Nanobody mutations against a Bacillota nucleotidyl transferase domain protein

A phenylalanine on one helix of the target, ringed by binder side chains, marks the site considered here. The target is a polymerase nucleotidyl transferase domain-containing protein from Bacillota, and the binder is a nanobody. All structures and binding outcomes below are computed, and none is measured.

Target sequence: MSKQIFTIENITALVKPLAQKYHVKEVYLFGSYVRGEADENSDLDFLVFGGEGFKITHIFAFGEELREILQKCVDVFEINEINQDSEFYKTIMREKVLVV

Starting nanobody: DVQLVESGGGLVQPGGSLRLSCAASGFTGIDLVEGWFRQAPGKEREFIGAIDTSDGSAYYADSEQGRFTISRDNSKNTLYLQMNSLRPEDTAVYYCAKRVGWYSGGKPVYPRIYWGQGTLVTVSS

Numbering runs sequentially along each chain and follows no antibody scheme. The phenylalanine is target F60, initially surrounded by binder V33, F37, F47, A97, R99 and I113. Every mutation is in the binder, and each mutant is built from and compared with the incumbent, the best design so far.

Q: Would you expect V109->P with Y110->G, both in CDR3, to push affinity up or down?

A: Neither direction, according to the prediction. Position 109 loses its backbone hydrogen bond to target N83, and glycine gives up the tyrosine's packing against target F77 and F88, only grazing the former. The contacts do not explain why these losses are tolerated. The start remains the incumbent.

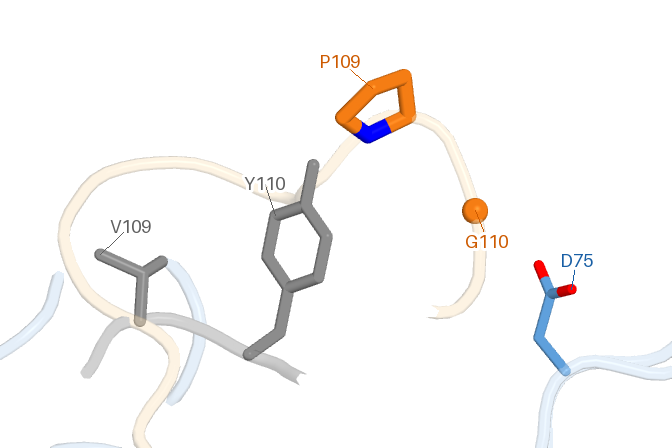
V109->P and Y110->G near target D75, with old side chains gray, new ones orange and target residues blue. The close-ups each come from a single predicted structure, whose polar contacts are dashed; only those that persist from model to model count as bonds in the text.

Q: Is P111->N, in CDR3, likely to harm binding?

A: Yes, it is predicted to be harmful. Proline rests against target F77 and E81, whereas asparagine only brushes target D75, V76 and F77. The salt bridge from binder E44 to target R67 also disappears. A compact, rigid ring may both fit this surface and steady the loop.

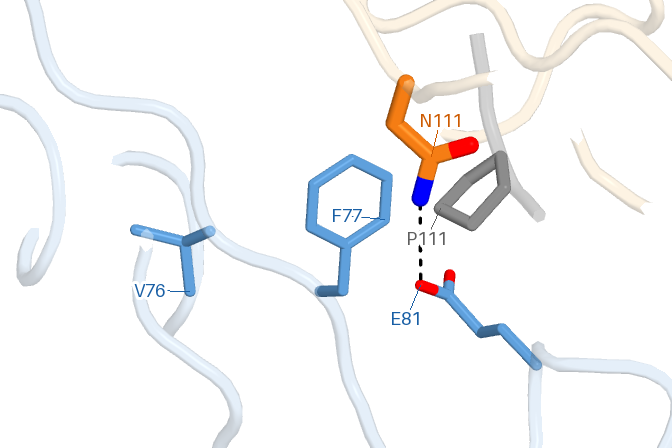
P111->N beside target V76, F77 and E81.

Q: After A50->L in CDR2 and R99->I in CDR3, how well does this nanobody bind?

A: Far less well, by prediction, with no reliable placement on the target. In the incumbent, A50 touches target T57, while R99 lies against target I59 and F60, hydrogen-bonds to the backbone of target V76 and forms a salt bridge with target E81. Isoleucine can make neither polar link, and leucine may crowd its neighbours, so either could be responsible.

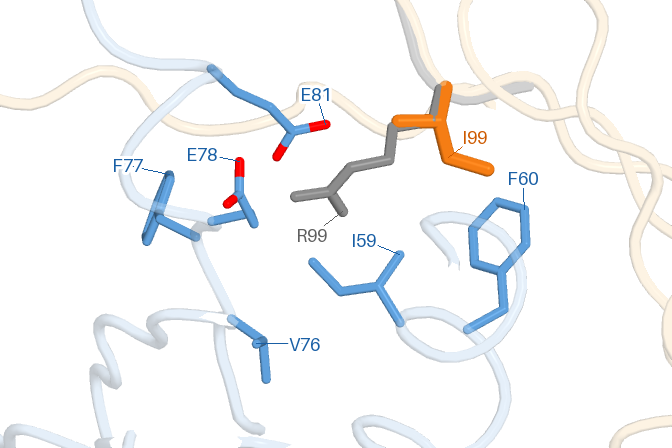
R99->I overlaid on the earlier pose, with target I59, F60, V76 and E81.

Q: Is binding diminished in the CDR3 mutant carrying A97->E and Y110->L?

A: Yes, predicted binding is greatly diminished, and no convincing complex forms. Glutamate brings bulk and charge to where alanine meets target F60, while leucine replaces the ring lying against target F77 and F88. Since the first mutant tolerates losing that ring, glutamate is the likelier cause, though it is not tested alone.

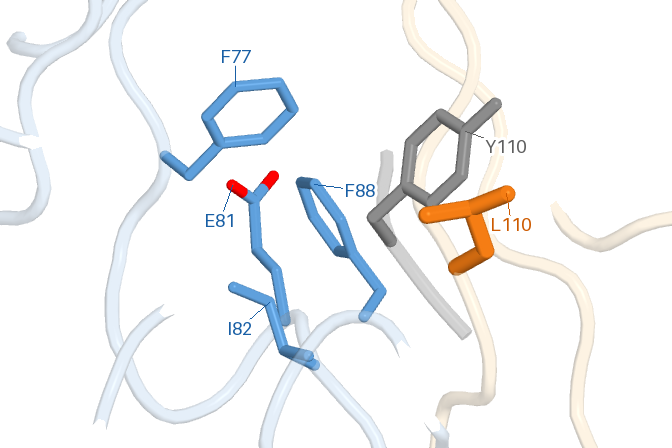
Y110->L with target F77, E81, I82 and F88.

Q: Which way do you think D52->I, in CDR2, and R99->Y together move affinity?

A: Sharply down in the prediction, which finds no dependable binding position. The aspartate that touches target I56 is gone, as is the arginine's charge. Both mutants lacking R99 fare badly, suggesting that its pairing with target E81 matters, but each carries a second mutation.

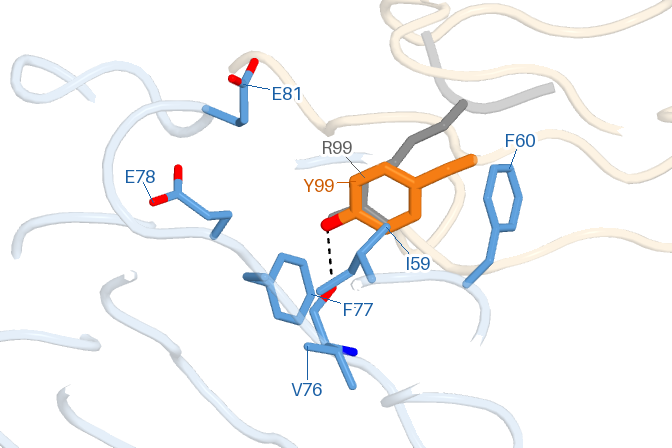
R99->Y among target I59, F60, V76 and E81.

Q: Is V33->F, in CDR1, together with V109->S likely to hurt binding?

A: Yes, the predicted harm is large. Serine keeps the backbone hydrogen bond to target N83. Phenylalanine keeps valine's contacts with target I56, T57 and F60 and adds I59, while binder D52 loses touch with target I56. The ring may be too bulky against this helix, although the serine's share is unknown.

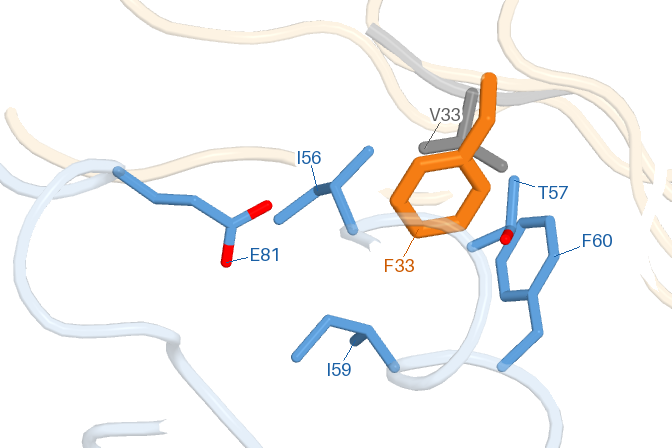
V33->F against target I56, T57, I59 and F60.

Q: With I113->L in CDR3, how well does the nanobody bind?

A: About as well as before, by prediction. Both side chains lie against target F60, and their similar size and hydrophobicity plausibly make them interchangeable. Binder E44 comes near the like-charged target E68 without evident net cost. The incumbent stays.

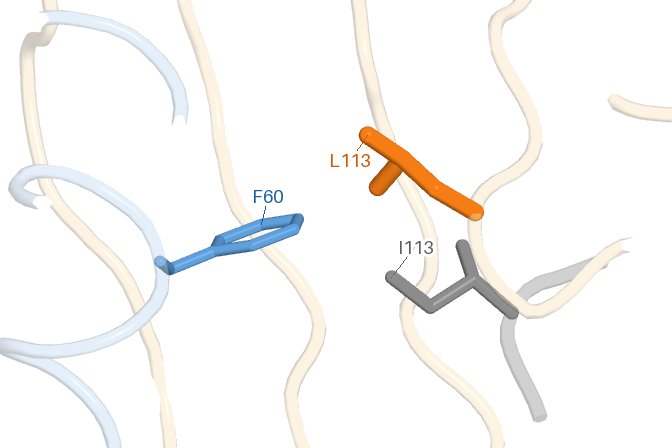
I113->L next to target F60.

Q: Does D52->F diminish binding to the target?

A: Yes, modelled binding falls steeply, and the nanobody has no credible docked position. This time the change at 52 stands alone. The short aspartate sits against target I56, so there may be no room for an aromatic ring, even beside a hydrophobic partner.

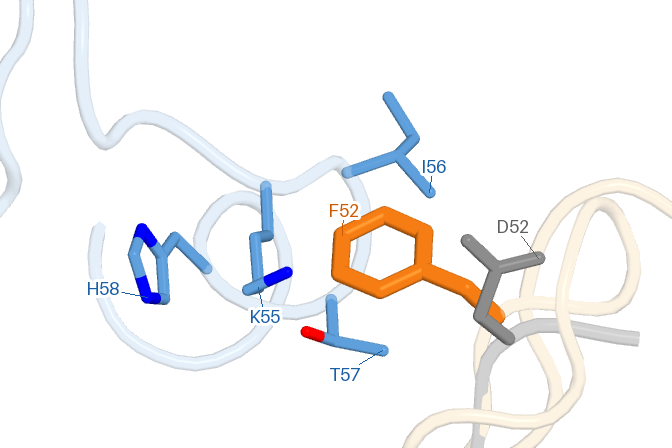
D52->F overlaid on the earlier pose, with target K55, I56, T57 and H58.

Q: In your view, does P111->Y send affinity up or down?

A: Down, as computed. Tyrosine still meets target F77 but loses target E81. Further off, binder F47 leaves target F60, and binder E44 loses its salt bridge to target R67. As with asparagine, replacing this proline seems to shift how the whole nanobody sits.

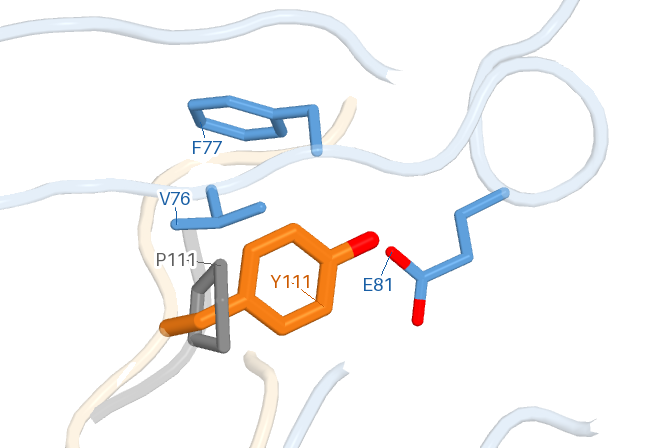
P111->Y with target V76, F77 and E81.

Q: Are Y59->Q, in CDR2, and Y110->F likely to be harmful together?

A: Yes, weaker binding is expected. Phenylalanine preserves the contacts with target F77 and F88. Glutamine, however, reaches only target T57, where the tyrosine spans target Y22, H58 and A61. Losing that broad aromatic contact is the more plausible cause.

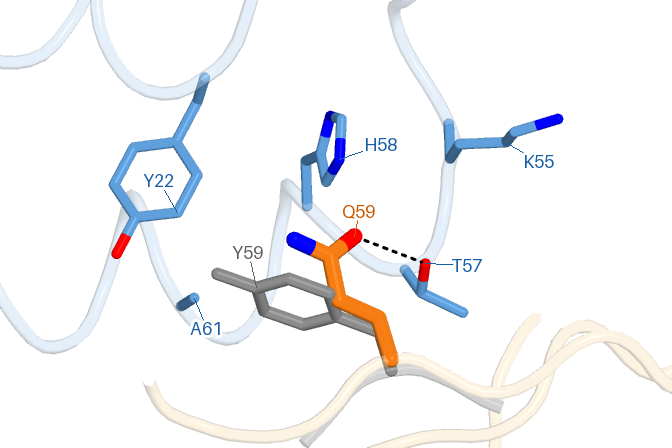
Y59->Q near target Y22, T57, H58 and A61.

Q: After V33->Q and the CDR3 mutation P108->I, how does binding compare?

A: It is predicted to be weaker. Glutamine touches the same target residues as valine, and isoleucine trades proline's faint contact with target N83 for packing against target I82. However, binder L32 and P111 both lose target E81. A longer, polar residue at 33 may suit this largely hydrophobic spot poorly, but the two effects cannot be separated.

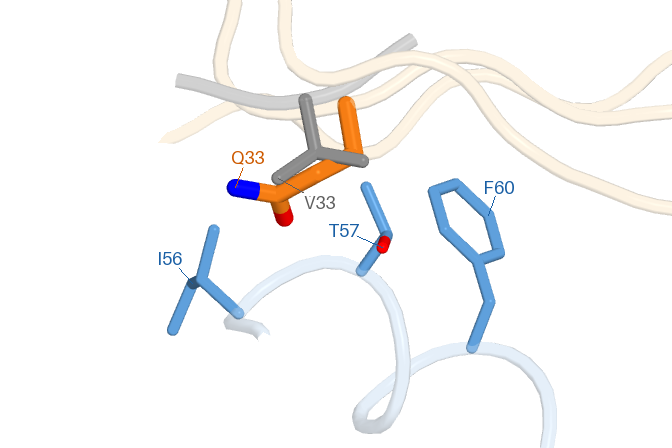
V33->Q facing target I56, T57 and F60.

Q: Is binding diminished in the mutant with V33->A and P108->D?

A: No, predicted binding is enhanced, and this mutant becomes the incumbent. Alanine keeps target I56 and F60 while releasing T57, and aspartate makes no lasting contact. Elsewhere, binder A50 reaches target F60, binder D62 forms a salt bridge with target K21, and binder W102 hydrogen-bonds to the backbone of target E81, though binder P111 leaves target F77. A smaller residue at 33 may let the surfaces settle together, but the credit belongs to the pair.

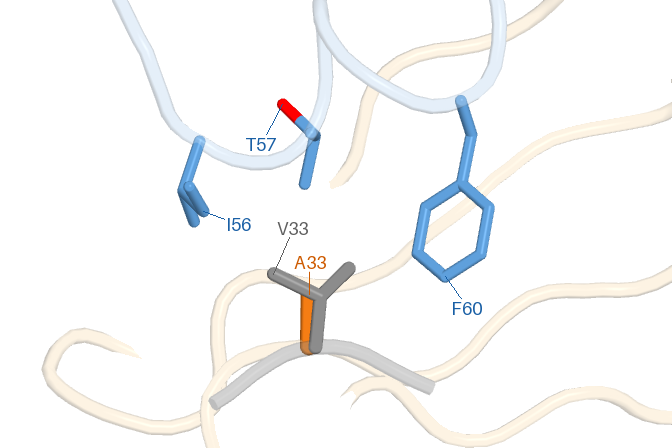
V33->A facing target I56, T57 and F60.

Q: On this new incumbent, would you expect P111->Y to raise or lower affinity?

A: It lowers predicted affinity greatly. Tyrosine exchanges proline's contact with target E81 for packing against target V76 and F77 and a hydrogen bond to that valine's backbone. Yet the salt bridges to target R67 and K21 vanish, and binder F47 parts from target E64. The local gains apparently come at the expense of the wider fit.

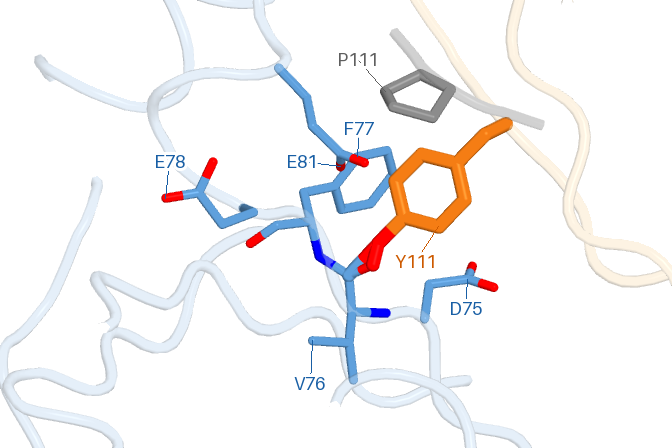
P111->Y among target D75, V76, F77, E78 and E81.

Q: Is the CDR3 pair W102->Y and Y110->G likely to impair binding?

A: Yes, the prediction is for weaker binding. Neither new residue holds a contact. Gone are the tryptophan's hydrogen bond to target E81, its packing against target I82 and N83, and the contacts of binder Y110 with target F77 and F88. Binder V109 also lets go of target N83, suggesting that this stretch of loop loosens.

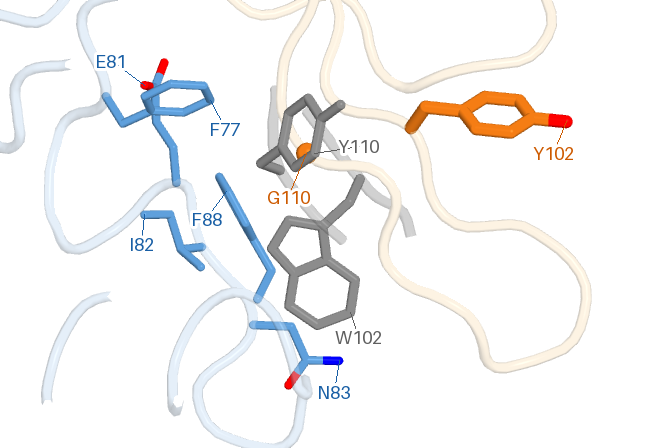
W102->Y and Y110->G with target F77, E81, I82, N83 and F88.

Q: After V109->P alone, how well does the nanobody bind?

A: Better than before, by prediction, so P109 joins A33 and D108 in the incumbent. Proline keeps the backbone hydrogen bond to target N83, presumably through its carbonyl, and still lies against target S86 and F88. With no contact gained, a stiffer loop may explain the benefit. The first mutant shows no such gain, but it lacks Y110 and also differs at 33 and 108.

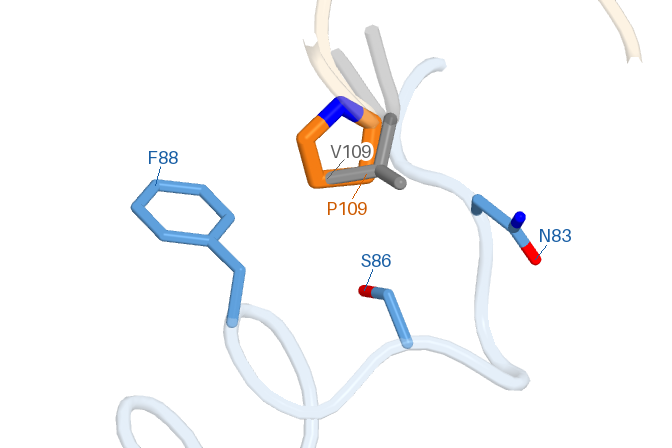
V109->P beside target N83, S86 and F88.

Q: Is binding to the target diminished by I113->Q?

A: No, modelled binding is enhanced, and the mutation is kept. Glutamine lies against target F60 as isoleucine does, and binder P111 regains target F77. Since leucine makes little difference in the earlier background, glutamine may help by covering the ring with its methylene groups while leaving a polar tip in water.

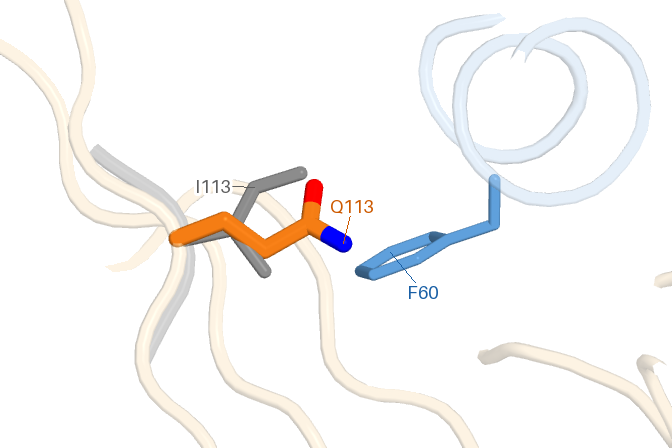
I113->Q next to target F60.

This last incumbent is the best design overall. It carries V33->A, P108->D, V109->P and I113->Q, and its predicted binding is far better than the start's, with a confidently modelled interface.

Final nanobody: DVQLVESGGGLVQPGGSLRLSCAASGFTGIDLAEGWFRQAPGKEREFIGAIDTSDGSAYYADSEQGRFTISRDNSKNTLYLQMNSLRPEDTAVYYCAKRVGWYSGGKDPYPRQYWGQGTLVTVSS

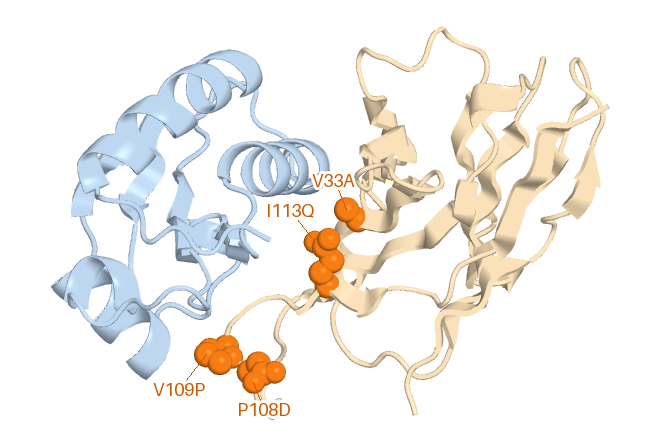
The whole final complex, with the target pale blue, the binder pale orange and side chains that differ from the start as orange spheres.

The predictions favor a binder that encloses target F60 with the framework aromatics F37 and F47, alanines at 33, 50 and 97, and glutamine at 113. Nearby, they favor a short residue at 52 against target I56 and an aromatic at 59 against target Y22 and H58. Binder E44 and R45 supply salt bridges to target R67 and E64, respectively, although no mutant tests these framework residues.

In CDR3, the favored arrangement has R99 pairing with target E81, W102 lying along target I82 and N83, and prolines at 109 and 111 flanking Y110, which covers target F77 and F88 but is dispensable in one mutant. D108 arrives together with A33 and has no established role of its own.

The clearest things to avoid are replacing binder P111 and putting a large ring at 52. Paired mutations also argue against removing R99, W102 or Y59, enlarging 33 or 50, and placing a charge at 97. Here an extra local contact is worth little in the predictions if it disturbs the fit elsewhere.